The target is the carrier domain of the L-2-aminoadipate reductase large subunit from Candida glabrata.

Target sequence: SEFNQQEREIRDLWLECLPTKPTSISPEDSFFDLGGHSILATKMIFTVKKQLNVELPLGTIFKYPTIKAFAAEVSRLK

Starting nanobody sequence, numbered consecutively along the chain: QVQLQESGGGLVQAGGSLRLSCAASGNVYDILRMGWYRQAPGKERELVASIELDGTTKYADSVKGRFTISRDNAKNTVYLQMNSLKPEDTAVYYCAADVVLWEGGRPVYEGPIYYWGQGTQVTVSS

This is the structural model for those sequences.
């Protein structure tokens, strides 16, 4: 699969966060299908704030659950 | 629909304790953050304490060391233990929550929109 730069950054953060490393990952994969859950979703918001300096609502991943959609929202707010 | 119901307020003498509860009901998938705010007559509503889904807490400086927020995720309920109460703590205390809804068989987030309770009066006499 093809990732742009923001999507690669998000992918790497999600892979560090998720409880089990998937055998493959694409920009269209959902955080929740990859093993994420509500606690990890809110922790990811703090990680994005800390590492990428972008502040997002706590529930943003529920609204934009794929790497592609979430990365686009992060880019929009930079 | 999400509803928040506060309880546990009342009249207490300075130095006393009260425990507030706030229970959430309705089409709640998860509550990402719950908090207590208070408003005294003639003053703006202010944050007292908040707690996130992972247990992370924040407190206003005026209540640190005296108030403790906690949550029971199984009951969708948050608690505020208020010790060493002062007349300055007199206010209406409101519960607020940032919520993921359960709609159409799936989680839906429309936030950051806080749902609010009706408030519970706390009065601390000298």
């Amino acid at each position: 699969s093809e990732f742009n730069q923001q999507e690669r950054e998000i992918r790497d953060l999600w892979l560090e966060c998720l409880p089990t490393k998937p055998t493959s990952i694409s920009p269209e994969d959902s955080f929740f299908d990859l093993g994420g859950h509500s606690i990890l979703a809110t922790k990811m918001i703090f990680t994005v704030k800390k590492q990428l300096n972008v502040e997002l609502p706590l529930g943003t991943i529920f609204k934009y659950p794929t790497i592609k959609a979430f990365a686009a929202e992060v880019s929009r707010l930079k | 629909q999400v509803q928040l119901q506060e309880s546990g307020g009342g009249l207490v003498q300075a130095g006393g304790s009260l425990r507030l509860s706030c229970a959430a009901s309705g089409n709640v998938y998860d509550i990402l953050r719950m908090g207590w705010y208070r408003q005294a007559p003639g003053k703006e509503r202010e944050l007292v304490a908040s707690i996130e889904l992972d247990g992370t807490t924040k407190y206003a400086d005026s209540v640190k060391g005296r108030f403790t927020i906690s949550r029971d995720n199984a009951k969708n309920t948050v608690y505020l233990q208020m010790n060493s109460l002062k007349p300055e703590d007199t206010a209406v205390y409101y519960c607020a929550a940032d919520v993921v809804l359960w709609e159409g068989g799936r989680p839906v987030y429309e936030g950051p929109i806080y749902y609010w309770g009706q408030g519970t009066q706390v009065t601390v006499s000298s």

All structures here were modeled, and every effect on binding is a prediction drawn from them, not a measurement.

## Mutant 1

R33Q, in CDR1, left predicted affinity essentially unchanged. Arg33 had packed against target Leu58, whereas glutamine made no steady contact. The binder shifted, exchanging several contacts for new ones around target Leu58, Gly59 and Phe62, which may have compensated. The starting design remained the reference.

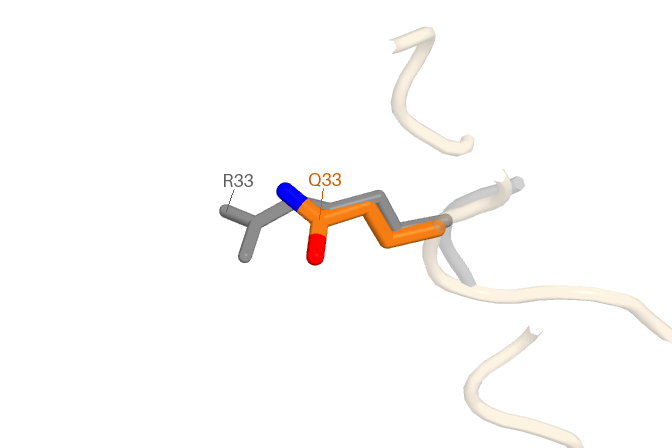
R33Q, with the old binder superposed on the new pose and the old side chain gray and the new orange; target residues, blue in other close-ups, are too distant to appear. Each close-up shows one of several predicted models, with close polar atoms joined by dashes; the discussion ignores those that don't recur across predictions.

## Mutant 2

Y109S, in CDR3, was predicted to diminish binding sharply. Tyr109 had rested on the target loop at Pro57 and Gly59, and the mutant could not be placed reliably. Serine keeps a hydroxyl but lacks the ring that probably covered this loop.

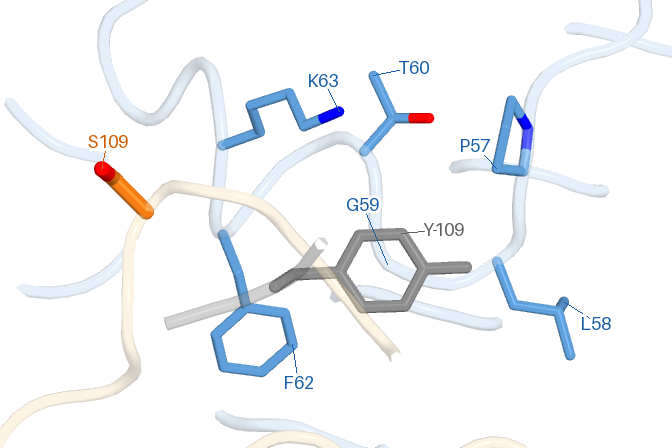
Y109S, overlaid on the reference pose, with target Pro57 to Thr60, Phe62 and Lys63.

## Mutant 3

With L32V/G111V, predicted affinity fell steeply. In the reference, CDR1 Leu32 lay against target Thr42 and Leu58, and CDR3 Gly111 only grazed target Lys63. No dependable binding mode emerged. Valine shortens the first side chain and restricts the backbone at the second site, and either could have been responsible.

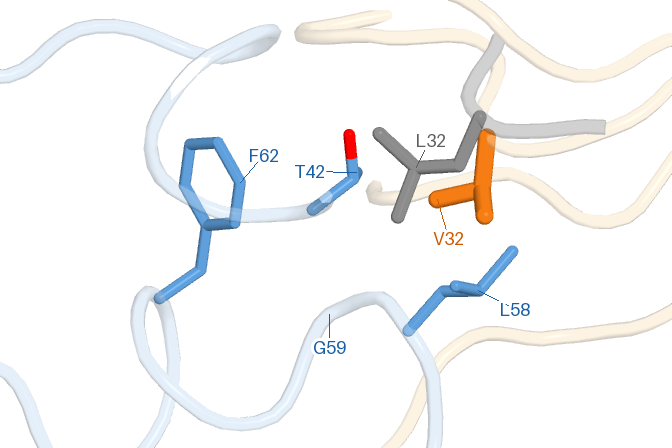
L32V, overlaid on the reference pose, with target Thr42, Leu58, Gly59 and Phe62.

## Mutant 4

The predicted effect of E52Y/P112R was strongly negative. CDR2 Glu52 had contacted target Phe46, and CDR3 Pro112 had met target Pro57, but the mutant's position was uncertain. Replacing a rigid proline with a flexible, charged arginine may have loosened CDR3, although this pair alone could not establish the cause.

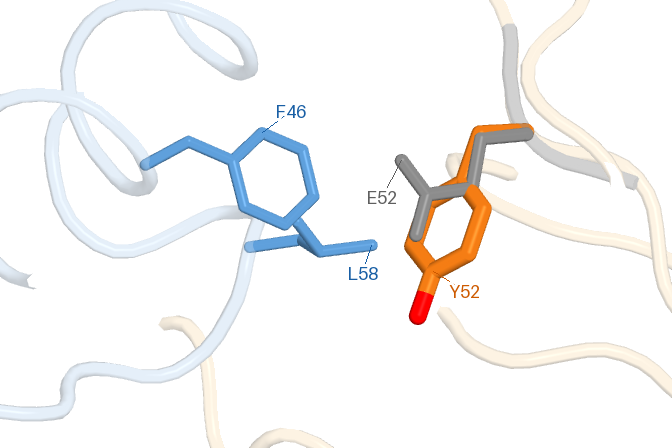
E52Y, overlaid on the reference pose, with target Phe46 and Leu58.

## Mutant 5

L32D caused a large fall in predicted affinity, and modeling gave no convincing complex. Aspartate put a charge where leucine had packed against target Thr42 and Leu58, a largely nonpolar spot that would probably not repay the loss of water around it.

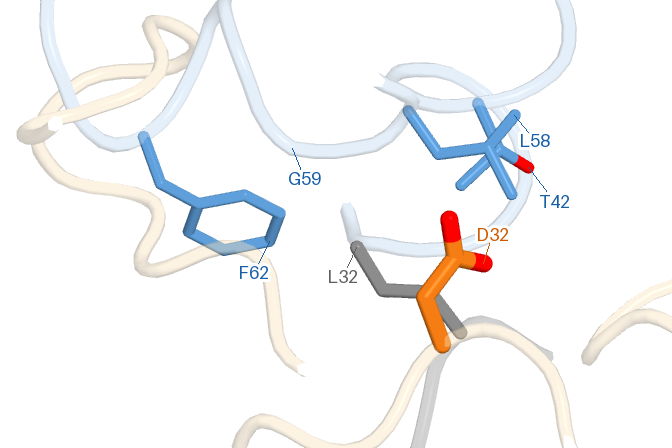
L32D, overlaid on the reference pose, with target Thr42, Leu58, Gly59 and Phe62.

## Mutant 6

L53K, in CDR2, was predicted to diminish binding greatly. Leu53 had sat on the target helix at Ser38 and Ile39, while the lysine mutant found no reliable orientation. A long, charged side chain plausibly suited Ile39 less well than a compact hydrocarbon.

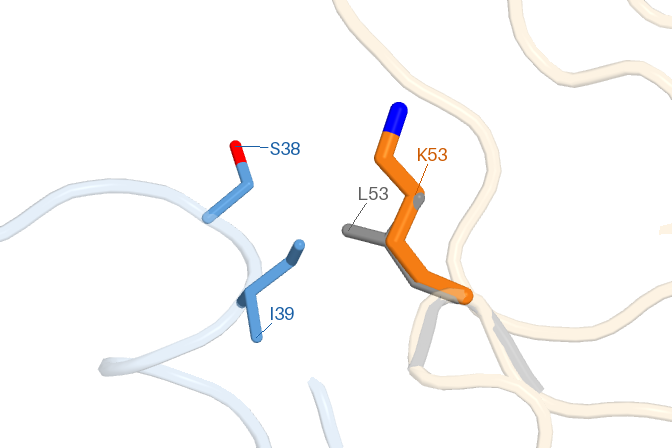
L53K, overlaid on the reference pose, with target Ser38 and Ile39.

## Mutant 7

E52Y/T56D, both in CDR2, was predicted to boost binding and became the reference. Tyr52 kept the contact with target Phe46 and also reached target Leu58, a hydrophobic pair likely to suit a ring better than a carboxylate. Binder position 56 had no steady contact before or after, though its contribution was not isolated. The result also pointed to P112R as the likelier liability in mutant 4.

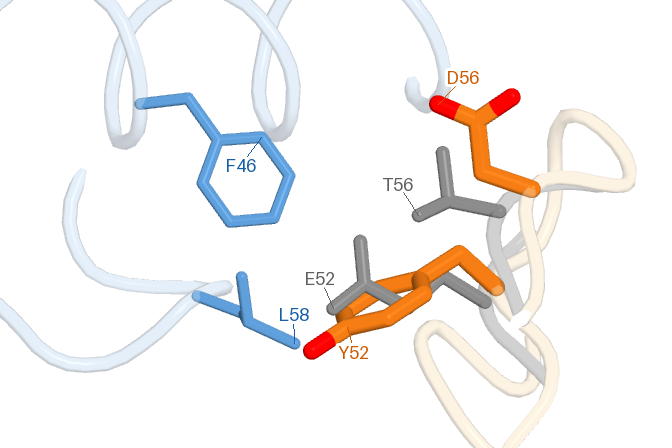
E52Y/T56D with target Phe46 and Leu58.

## Mutant 8

For Y109G, the predicted effect was strongly negative. Glycine removed the whole side chain that had covered target Pro57 and Gly59, and no trustworthy pose remained. Added flexibility in CDR3 may have compounded the lost packing.

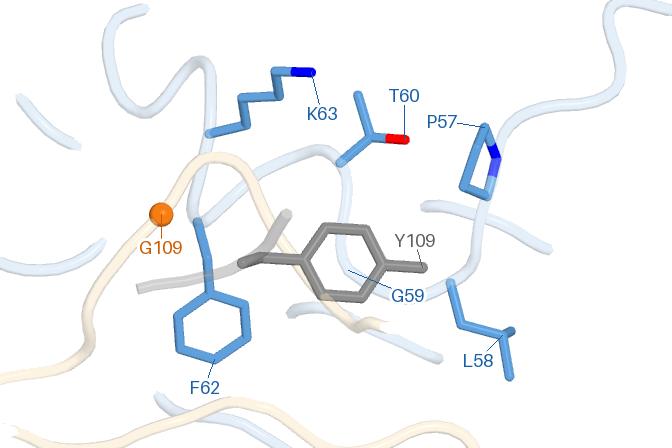
Y109G, overlaid on the reference pose, with target Pro57 to Thr60, Phe62 and Lys63.

## Mutant 9

Predicted affinity dropped sharply with L32R/L53Q. Both binder leucines, one facing target Leu58 and the other target Ser38 and Ile39, gave way to polar residues, and the complex could not be modeled with confidence. Lost hydrophobic packing was a plausible cause, but the two effects were inseparable.

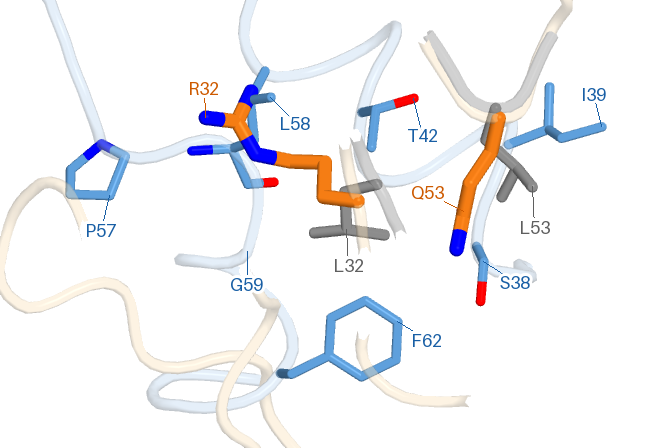
L32R/L53Q, overlaid on the reference pose, with target Ser38, Ile39, Thr42, Pro57 to Gly59 and Phe62.

## Mutant 10

Y109V was predicted to diminish binding severely, again without a well-defined pose. Valine is hydrophobic but short, so the target's Pro57 and Gly59 seemed to need tyrosine's reach or flat face as well as its nonpolar surface.

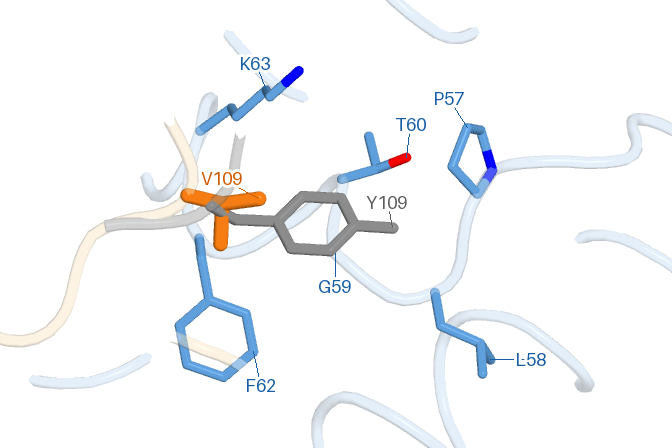
Y109V with target Pro57 to Thr60, Phe62 and Lys63.

## Mutant 11

With L53I, predicted affinity rose. Isoleucine retained leucine's contacts with target Ser38 and Ile39 and added Thr42. Moving the branch closer to the backbone apparently fitted this helix better while preserving hydrophobicity. The mutant became the reference.

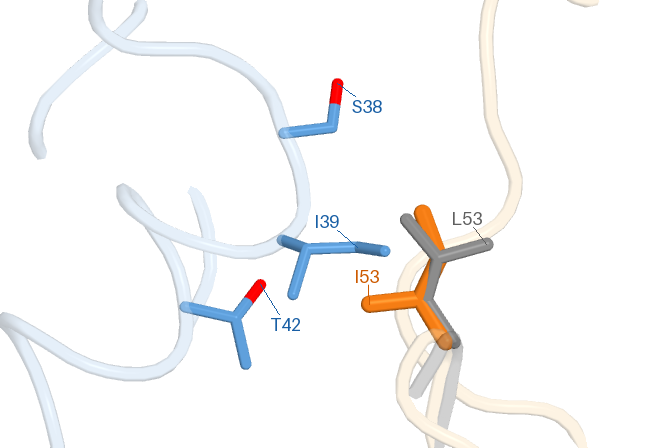
L53I with target Ser38, Ile39 and Thr42.

## Mutant 12

R33Y/M34T, both in CDR1, had a positive predicted effect and was carried forward. Tyr33 packed against target Leu58 as arginine had, perhaps offering it a better nonpolar surface. Neither Met34 nor Thr34 steadily touched the target, while binder Tyr109 gained a contact with target Lys63. Neither mutation could be credited alone.

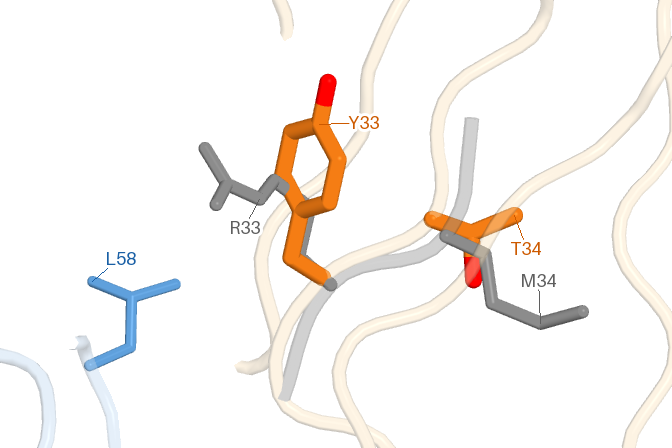
R33Y/M34T with target Leu58.

## Mutant 13

L32I brought a steep fall in predicted affinity. Isoleucine still touched target Leu58, but target Lys63 lost both its packing with binder Tyr109 and its hydrogen bond to the backbone of binder Gly111. The altered branching may have changed how the binder sat, with consequences as far away as CDR3.

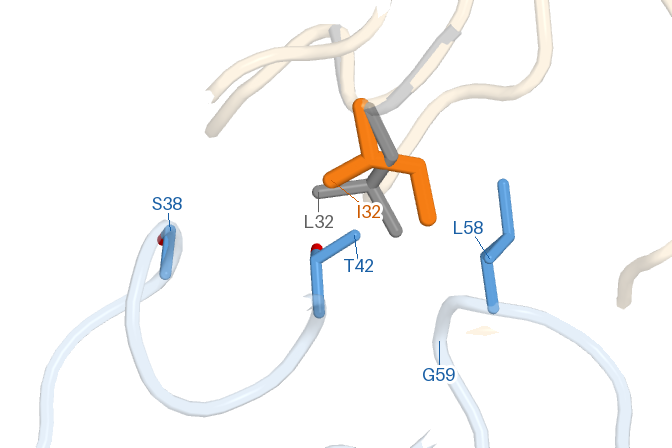
L32I with target Ser38, Thr42, Leu58 and Gly59.

## Mutant 14

Y52M/G111Q was predicted to diminish binding. Met52 preserved the contacts with target Phe46 and Leu58, but Gln111 only brushed target Lys63, without glycine's backbone hydrogen bond. Binder Tyr109 also lost target Phe62 and Lys63, and binder Ile53 lost target Ser38. A disturbed CDR3 backbone could explain part of this, though losing the ring at position 52 may also have mattered.

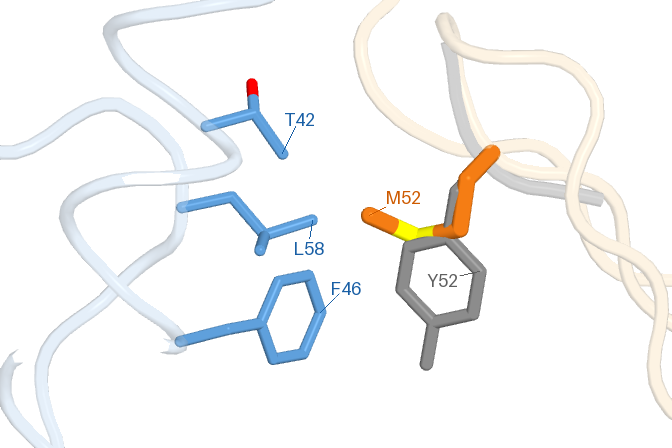
Y52M with target Thr42, Phe46 and Leu58.

## Mutant 15

The predicted effect of L32F/P107A was large and negative. Phe32 extended beyond target Leu58 to Ser38, Gly59 and Phe62, and CDR3 Ala107 kept proline's contact with Phe62. However, binder Asp30 and Ile53 no longer packed against target Ser38, and binder Tyr33 lost target Leu58. The bulky ring may have displaced its neighbors, or removing proline may have relaxed CDR3.

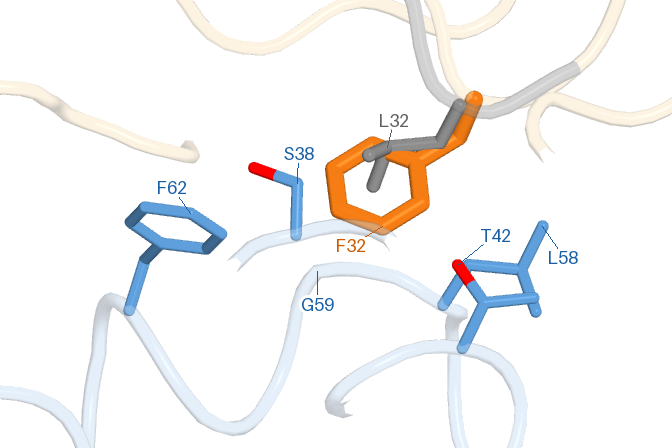
L32F with target Ser38, Thr42, Leu58, Gly59 and Phe62.

## Mutant 16

Y109R lowered predicted affinity drastically and yielded no credible complex. In the reference, Tyr109 spanned target Pro57, Gly59, Phe62 and Lys63. Arginine had the length but lacked the aromatic ring, and its charge may have been unwelcome near Lys63.

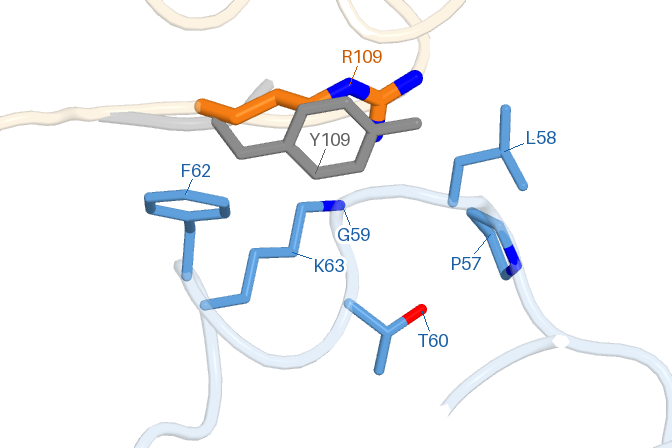
Y109R, overlaid on the reference pose, with target Pro57 to Thr60, Phe62 and Lys63.

## Final design and target preferences

The best design was mutant 12, carrying R33Y/M34T/E52Y/L53I/T56D. It had a confidently modeled interface and was predicted to bind far better than the starting nanobody.

Final sequence: QVQLQESGGGLVQAGGSLRLSCAASGNVYDILYTGWYRQAPGKERELVASIYIDGDTKYADSVKGRFTISRDNAKNTVYLQMNSLKPEDTAVYYCAADVVLWEGGRPVYEGPIYYWGQGTQVTVSS

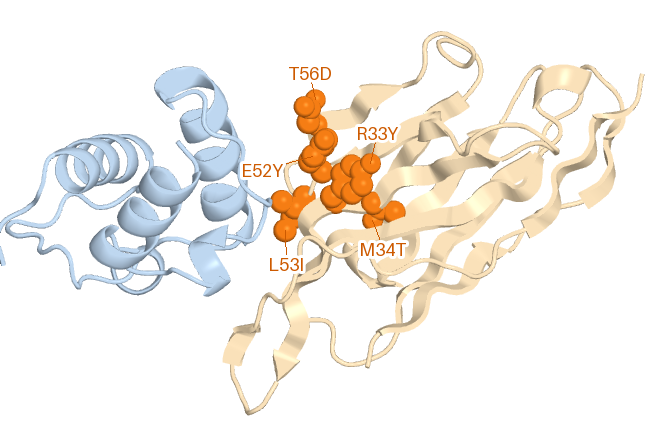
The final complex, with the target pale blue, the binder pale orange and the side chains that differ from the start as orange spheres.

The predictions favored nonpolar side chains of particular shapes over the target's Pro57 to Gly59 loop and its neighboring helices. Binder position 109 needed tyrosine among the residues tried, and position 32 needed leucine against target Leu58, where even isoleucine fared badly. Position 53 preferred isoleucine against target Ser38, Ile39 and Thr42. Tyrosines at 52, against target Phe46 and Leu58, and at 33, against Leu58, were favored, although each arrived with a second mutation.

Around this core, binder Tyr29, Val100 and Pro107 packed against target Phe62, and binder Pro112 against target Pro57. Binder Asp54 touched target Lys43, while binder Asp30 and the Gly111 backbone hydrogen-bonded to target Ser38 and Lys63, respectively.

The predictions argued against charges at binder positions 32, 53 and 109, and against shrinking Tyr109. More tentatively, since they were changed only in double mutants, they favored keeping Pro107, Gly111 and Pro112, which probably shape CDR3.